Sequence changes in a minibinder against a bacterial sigma-70 factor

The target is a bacterial DNA-directed RNA polymerase sigma-70 factor, or possibly one domain of it.

Target sequence: MEPLEKDFLEILSQYNAMLHKICRLYRDHAEDREDLFQEIVFQLWKSYPDYKGDSKVSTWMYRIALNTALASFRKKTTTINYRTQLPDFAEESPSDEAAIRQERLFAVVKVLNDSEKALIALYFEELSYQQIAEITGINENYVGVKLNRIKTKIKTLLNK

Starting binder sequence: SRLEELIRAIREGNWREARRLFKSFSPEERKEAYEAFEEGRKKGDEYVVVFLLSEALEEILNQ

This is the structural model for those sequences.
Amino acid sequence: MEPLEKDFLEILSQYNAMLHKICRLYRDHAEDREDLFQEIVFQLWKSYPDYKGDSKVSTWMYRIALNTALASFRKKTTTINYRTQLPDFAEESPSDEAAIRQERLFAVVKVLNDSEKALIALYFEELSYQQIAEITGINENYVGVKLNRIKTKIKTLLNK
Amino acid sequence: SRLEELIRAIREGNWREARRLFKSFSPEERKEAYEAFEEGRKKGDEYVVVFLLSEALEEILNQ
């Protein structure tokens, strides 16, 4: 394995969970998540030689992963083949109250629009408002306002 | 051939079909496939490299 490939693989391994969270956010079915994950890896690899380290690697990865999910999501949303909406629940087999709460949170986040999903996902990863602005293209001055509205919306949906 | 189908699926970005085909390969077929993958990697075929990286990632995460 070439040195550049080895370095890239280490980064993928370190941030694997982050990438899968994005896939789960934008795709409902396991096969669609796998397809999205592979496409993200492809886009990351294509961009990796040009990554200069002018942002954290996680910020760079988030930008590409979200852009890939949103571009593919718009196309696939209009052509999504119907699949059983509930089968993925059985594979999640919640083992305690924390797992159940996390699943409810993901379900609520899934009903948000694409911009709101991106903002709240980055916030949960503890990125700064400046990093979130850089990734999403939203003016930094508006990031906090939008996040507060989104957090309120999530809280309301969780209490139904 | 099945190998030709696999390489075509990879180069088209049909990752679902590529994974399905490769998982169905015998050990001998996989050895032949890895020889073809190495040829694609030497030529700088980004699709082949990504398929190989994804297989390697899976091994790391499943150990």

The structures described here are computed, and every statement about binding is a prediction, not a measurement.

Mutant 1. The first change is S54V, in helix 4 of the binder, where the serine donates or accepts a hydrogen bond with target Q38. The predicted effect is neutral. V54 lies against target Q38 and V41, and binder E46 gains contact with target W45. Nonpolar packing probably makes up for the lost hydrogen bond. The starting design is retained.

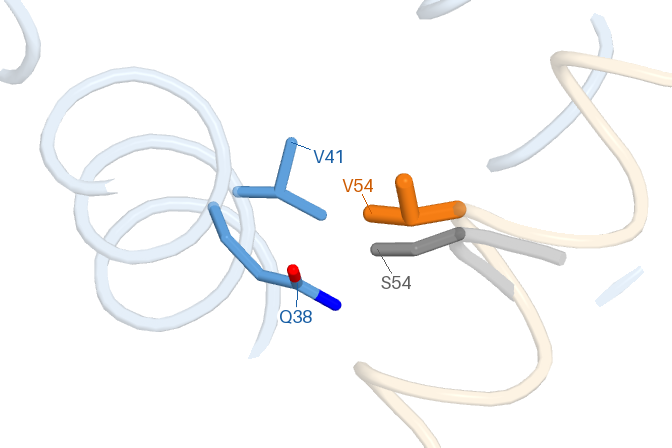
S54V beside target Q38 and V41, with the old side chain in gray, the new one in orange and target residues in blue. These views use one predicted model apiece and draw its polar contacts as dashes; the text goes by what most predictions agree on, which may be fewer bonds.

Mutant 2. This mutant combines R16Y, R41E, E46K and Y47F. R16, in helix 2, forms salt bridges with target E31, D32 and D35, and R41, in helix 3, with target E2 and E5. In helix 4, E46 grazes target F42, W45 and K46, while Y47 rests on F42. The mutant is predicted to bind far worse and is dropped. It cannot be placed reliably on the target. Removing both arginines and putting a glutamate near acidic residues is a plausible cause, although the changes cannot be judged separately.

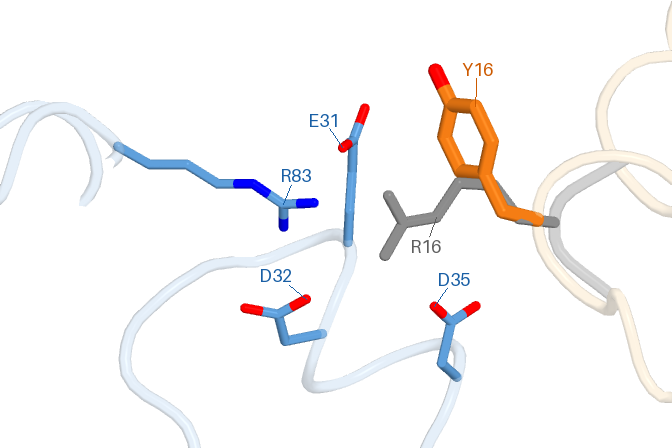
R16Y, superimposed on the earlier design's pose, with target E31, D32, D35 and R83.

Mutant 3. L53M alters a helix 4 leucine that packs against target E5, F8 and W45. It ranks worse and is not kept. Methionine reaches the same residues, and binder E46 gains contact with W45, so the contacts do not explain the decline. The branched, less flexible leucine may simply fit this aromatic surface more closely.

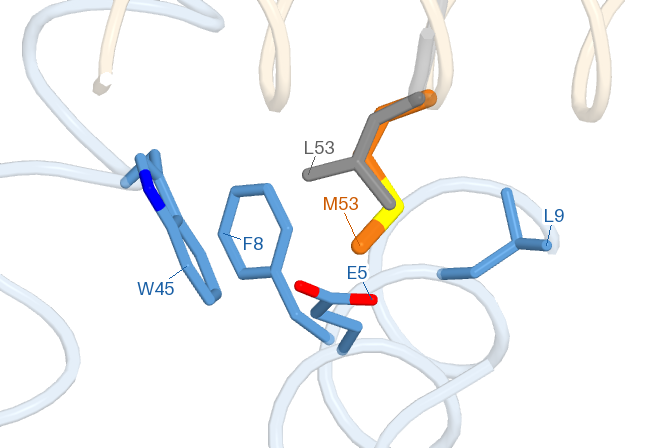
L53M with target E5, F8, L9 and W45.

Mutant 4. L53S puts serine in place of the same leucine, next to target E5, F8 and W45. The predicted effect is strongly negative, and the starting design stands. No dependable binding arrangement emerges. A small polar side chain presumably leaves the aromatic rings of F8 and W45 uncovered, which methionine largely avoids.

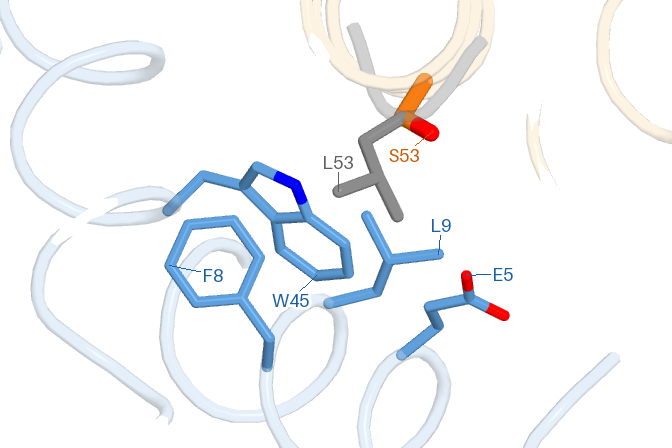
L53S with target E5, F8, L9 and W45.

Mutant 5. F37M changes a residue in binder helix 3 that has no persistent contact with the target. The mutant is predicted to bind better and becomes the best design so far. M37 also stays clear of the target, but binder E46 now packs against target F42 and K46. The benefit is probably indirect, perhaps through a small adjustment in how the binder's helices sit together.

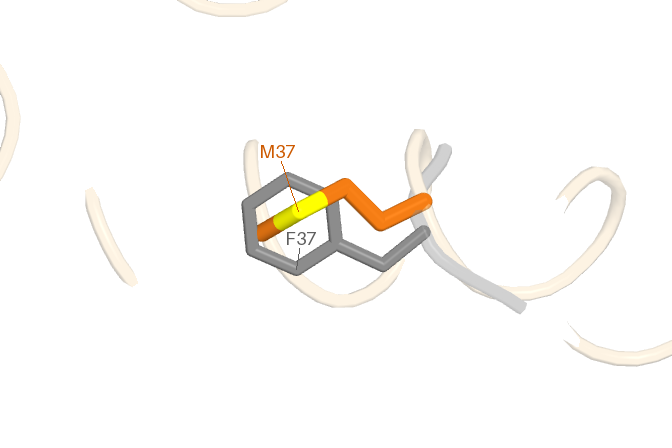
F37M, with no target residue near enough to be drawn.

Mutant 6. With M37 in place, L53E substitutes glutamate for the leucine lying against target E5, F8 and W45. The change is predicted to be very harmful, and leucine stays. The position of the binder on the target becomes uncertain. Glutamate would bury a charge against aromatic rings and bring it close to the like charge of E5. Together with the methionine and serine mutants, this suggests that position 53 needs a nonpolar side chain of a particular shape.

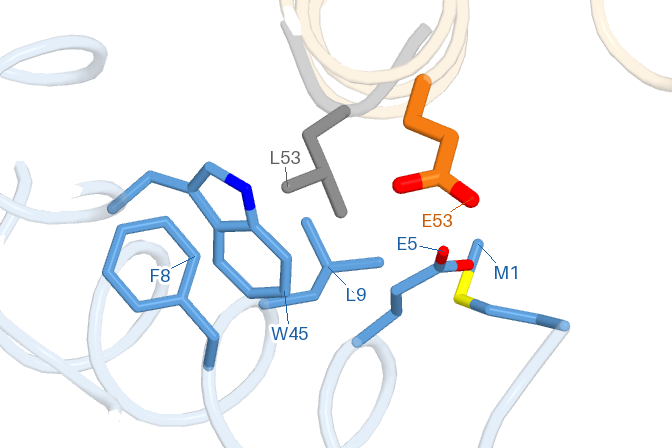
L53E, superimposed on the earlier design's pose, with target M1, E5, F8, L9 and W45.

Mutant 7. R16F and R41I are made together. In the best design so far, R16 pairs with target E31, D32 and D35, and R41 with target E5. The mutant ranks far worse and is discarded. It yields no trustworthy model of the complex. Neither phenylalanine nor isoleucine can form a salt bridge, so the likely cause is lost charge pairing, though the share of each position is unknown.

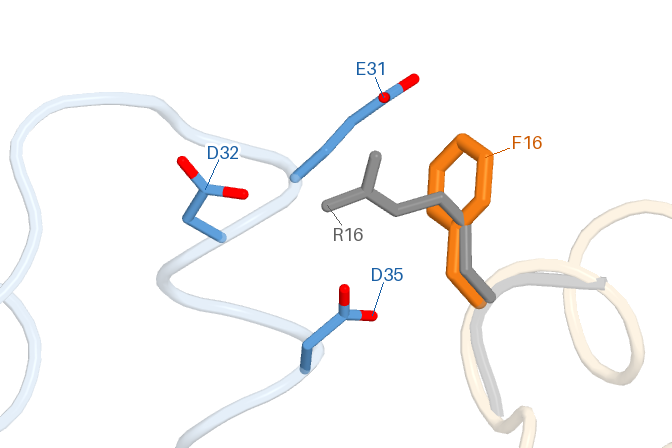
R16F, superimposed on the earlier design's pose, with target E31, D32 and D35.

Mutant 8. The changes are R16E, R19Y, R41K and Y47W. Binder R16 and R19 together form salt bridges across target E31, D32, E34 and D35, while R41 pairs with target E5 and Y47 touches target F42. Predicted binding is far worse, and none of the changes is kept. The binder has no well-defined placement. Lysine preserves the charge at position 41, but helix 2 loses both arginines and presents a glutamate to an acidic patch. Repulsion there is a reasonable explanation, and the bulkier tryptophan may also contribute.

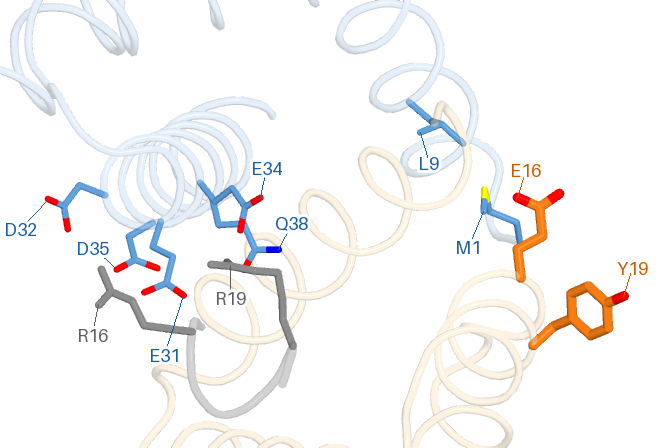
R16E and R19Y, superimposed on the earlier design's pose, with target residues including E31, D32, E34, D35 and Q38.

Mutant 9. K23R is paired with I60R. K23, in helix 2, makes no lasting contact with the target, and I60, near the end of helix 4, packs against target L9. The predicted effect is positive, and both changes join M37 in the best design so far. R23 forms a salt bridge with target E34. R60 keeps the contact with L9 and adds a salt bridge to target E10 and a hydrogen bond to target S13. Arginine probably suits position 60 because its aliphatic stem can cover a leucine while its charged tip reaches polar neighbors. Either change, or both, could account for the gain.

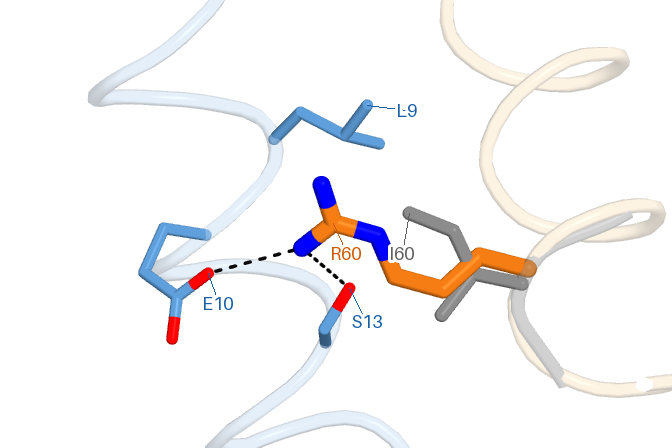
I60R with target L9, E10 and S13.

Mutant 10. This mutant carries R41I, V50K, S54R and L61Y. Binder R41 pairs with target E5, and V50 sits against target V41, F42 and W45. S54 only brushes target Q38 and V41, and L61 touches target N16. The set is predicted to be very harmful and is rejected. The complex cannot be modelled with confidence. Long, charged side chains at positions 50 and 54 may crowd a largely nonpolar part of the interface, and the salt bridge from R41 is also removed. Added positive charge therefore seems not to be helpful everywhere.

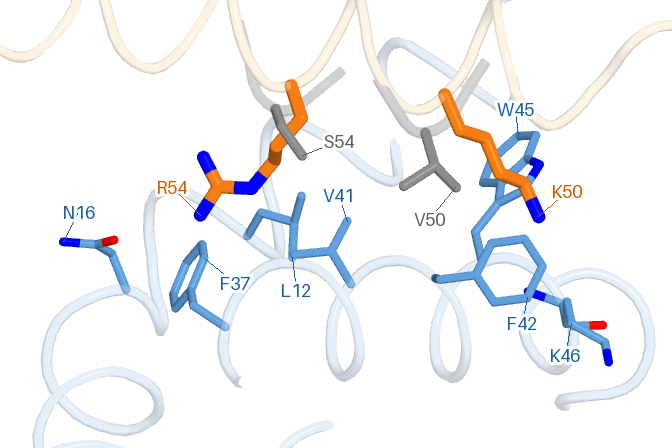
V50K and S54R, superimposed on the earlier design's pose, with target residues including F37, V41, F42 and W45.

Mutant 11. R23H, Y47V, V49G and V50F are introduced together. Binder R23 pairs with target E34, and Y47 lies on target F42. V49 contacts target E5 and W45, and V50 contacts target V41, F42 and W45. The mutant ranks far worse, leaving mutant 9 as the best design so far. No reliable pose is found. Glycine removes a packing side chain and tends to destabilize a helix, while phenylalanine may be too large for position 50. These are plausible causes, but neither is isolated.

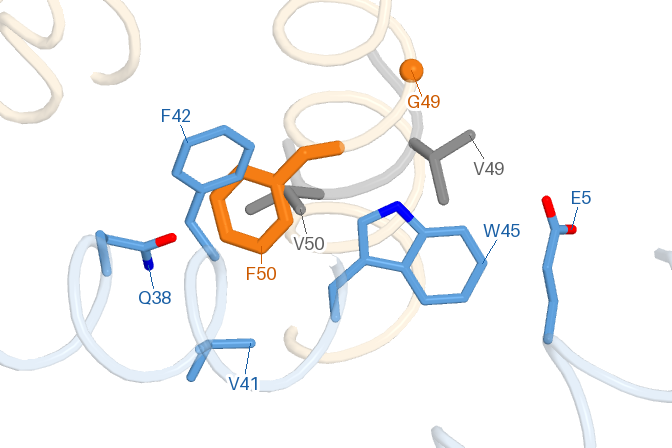
V50F and V49G with target E5, Q38, V41, F42 and W45.

Mutant 12. E46M, S54P, A56Y and L61N all fall in helix 4. Binder E46 packs against target F42, W45 and K46, and S54 lightly touches target Q38 and V41. A56 contacts target L9, and L61 contacts target N16. The mutant is predicted to bind far worse and is set aside. M46 retains only W45, and P54, Y56 and N61 make no consistent contact with the target. Elsewhere the interface rearranges: binder V50 and F51 engage target Q38, and binder R19 trades its hydrogen bond with Q38 for one with the backbone of target E31. Binder R16 and V49 lose their packing against target D35 and E5, respectively. A proline in mid-helix may distort helix 4, although the other changes could share responsibility.

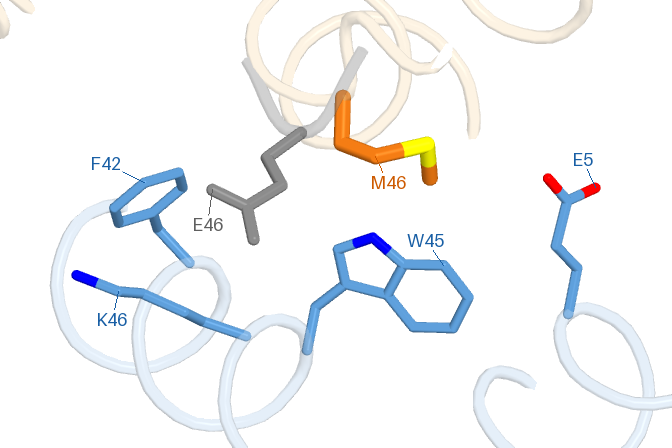
E46M with target E5, F42, W45 and K46.

Mutant 13. The changes are R23K, V48S, S54L and R60I. Binder R23 pairs with target E34, and R60 engages target L9, E10 and S13. V48 has no regular contact with the target, and S54 skims target Q38 and V41. The predicted effect is strongly negative, so the mutant is not carried forward. K23 and S48 stay off the target, I60 touches only L9, and L54 packs against Q38 and V41. Binder E46 and V50 lose contact with target K46 and V41, respectively. Undoing the changes of mutant 9 probably explains part of the decline, and the larger L54 or the polar S48 may also disturb the seating of helix 4.

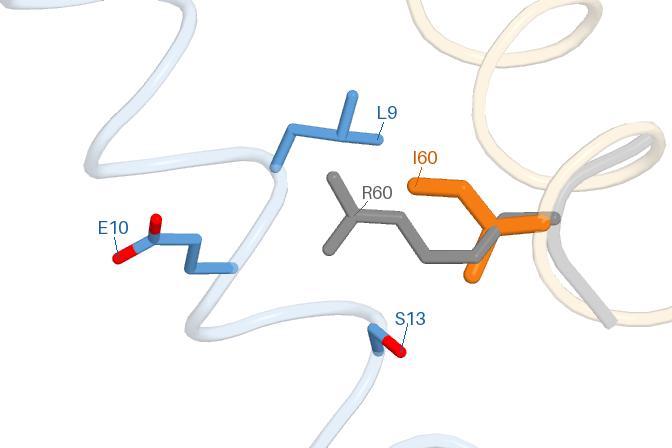
R60I with target L9, E10 and S13.

Mutant 14. Y47R, V49I, V50A and E58N are combined in helix 4. Binder Y47 rests on target F42, V49 on target E5 and W45, and V50 on target V41, F42 and W45. E58 has no stable contact with the target. The mutant ranks better, and all of its changes enter the best design so far. R47 and I49 keep the partners of the residues they replace, and N58 remains off the target. A50 gives up W45, keeps V41 and F42, and makes a backbone hydrogen bond with target Q38. Binder S54 regains its hydrogen bond to Q38, while R19 loses one, and binder W15 gains contact with target E39. The smaller alanine may let the helix settle closer, and the more positive net charge may suit the acidic surface. No single change can be credited.

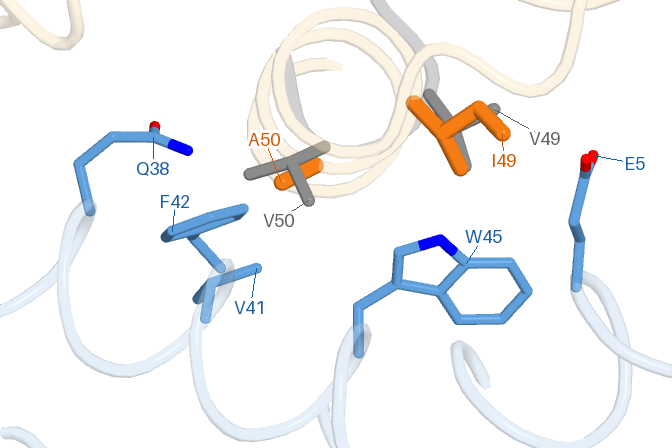
V50A and V49I with target E5, Q38, V41, F42 and W45.

Mutant 15. R23L replaces the helix 2 arginine that forms a salt bridge with target E34. The change is predicted to be harmless but brings no clear gain, so R23 stays. L23 makes no sustained contact with the target. The salt bridge appears dispensable in this design, possibly because binder R19 also pairs with E34. This suggests, without proving it, that I60R was the more useful change in mutant 9.

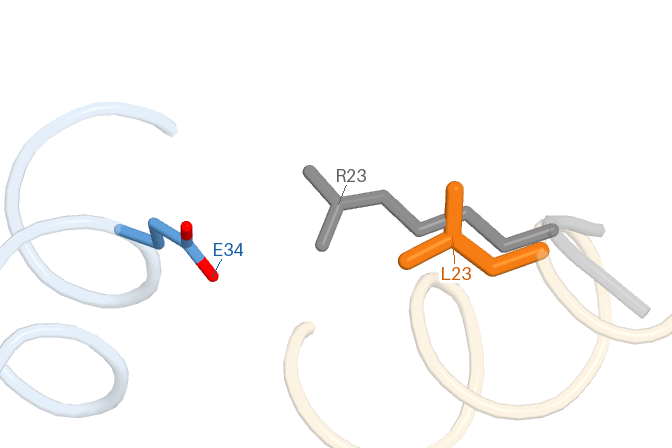
R23L with target E34.

Mutant 16. L57M alters the helix 4 leucine that packs against target L9, L12, S13 and F37. The mutant ranks about the same, and leucine is retained. M57 keeps L12, S13 and F37 and exchanges L9 for target N16, while binder R41 loses its salt bridge to target E2. This site seems more tolerant of a flexible nonpolar side chain than the one around position 53.

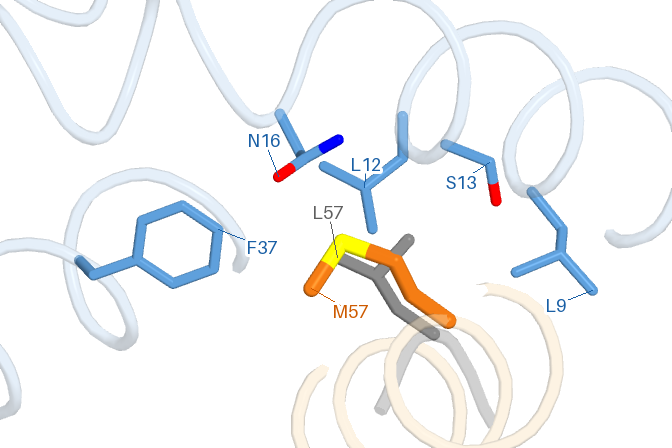
L57M with target L9, L12, S13, N16 and F37.

The best design overall is mutant 14, which carries K23R, F37M, Y47R, V49I, V50A, E58N and I60R. It is predicted to bind far better than the starting design, and its interface is modelled with confidence.

Final binder sequence: SRLEELIRAIREGNWREARRLFRSFSPEERKEAYEAMEEGRKKGDERVIAFLLSEALNERLNQ

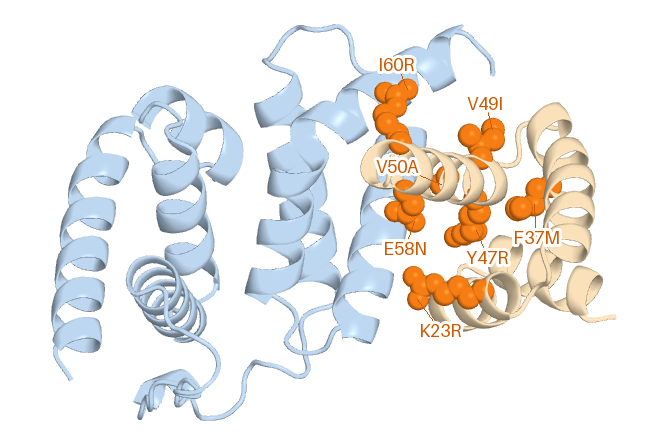
The final complex, with the target in pale blue, the binder in pale orange and the side chains that differ from the start as orange spheres.

The predictions favor a binder that lays a mostly nonpolar helix along target F8, L9, L12, F37, V41, F42 and W45. Binder position 53 has the clearest requirement, with leucine preferred to methionine and strongly preferred to serine or glutamate. Position 57 accepts leucine or methionine, and position 54 accepts serine or valine. The best design has isoleucine at 49 and small alanines at 50 and 56, while its W15, E46 and R47 surround target F42.

Around this core, the predictions favor arginines facing the target's acidic residues: R16 and R19 for the patch from E31 to D35, R41 for E2 and E5, and R60 for E10. R23 appears optional. Serine or glutamate at position 53 is best avoided, as is removing R16 and R41 together. Large or charged residues at positions 50 and 54, and glycine or proline within helix 4, also look unfavorable, although these appear only in mutants with several changes.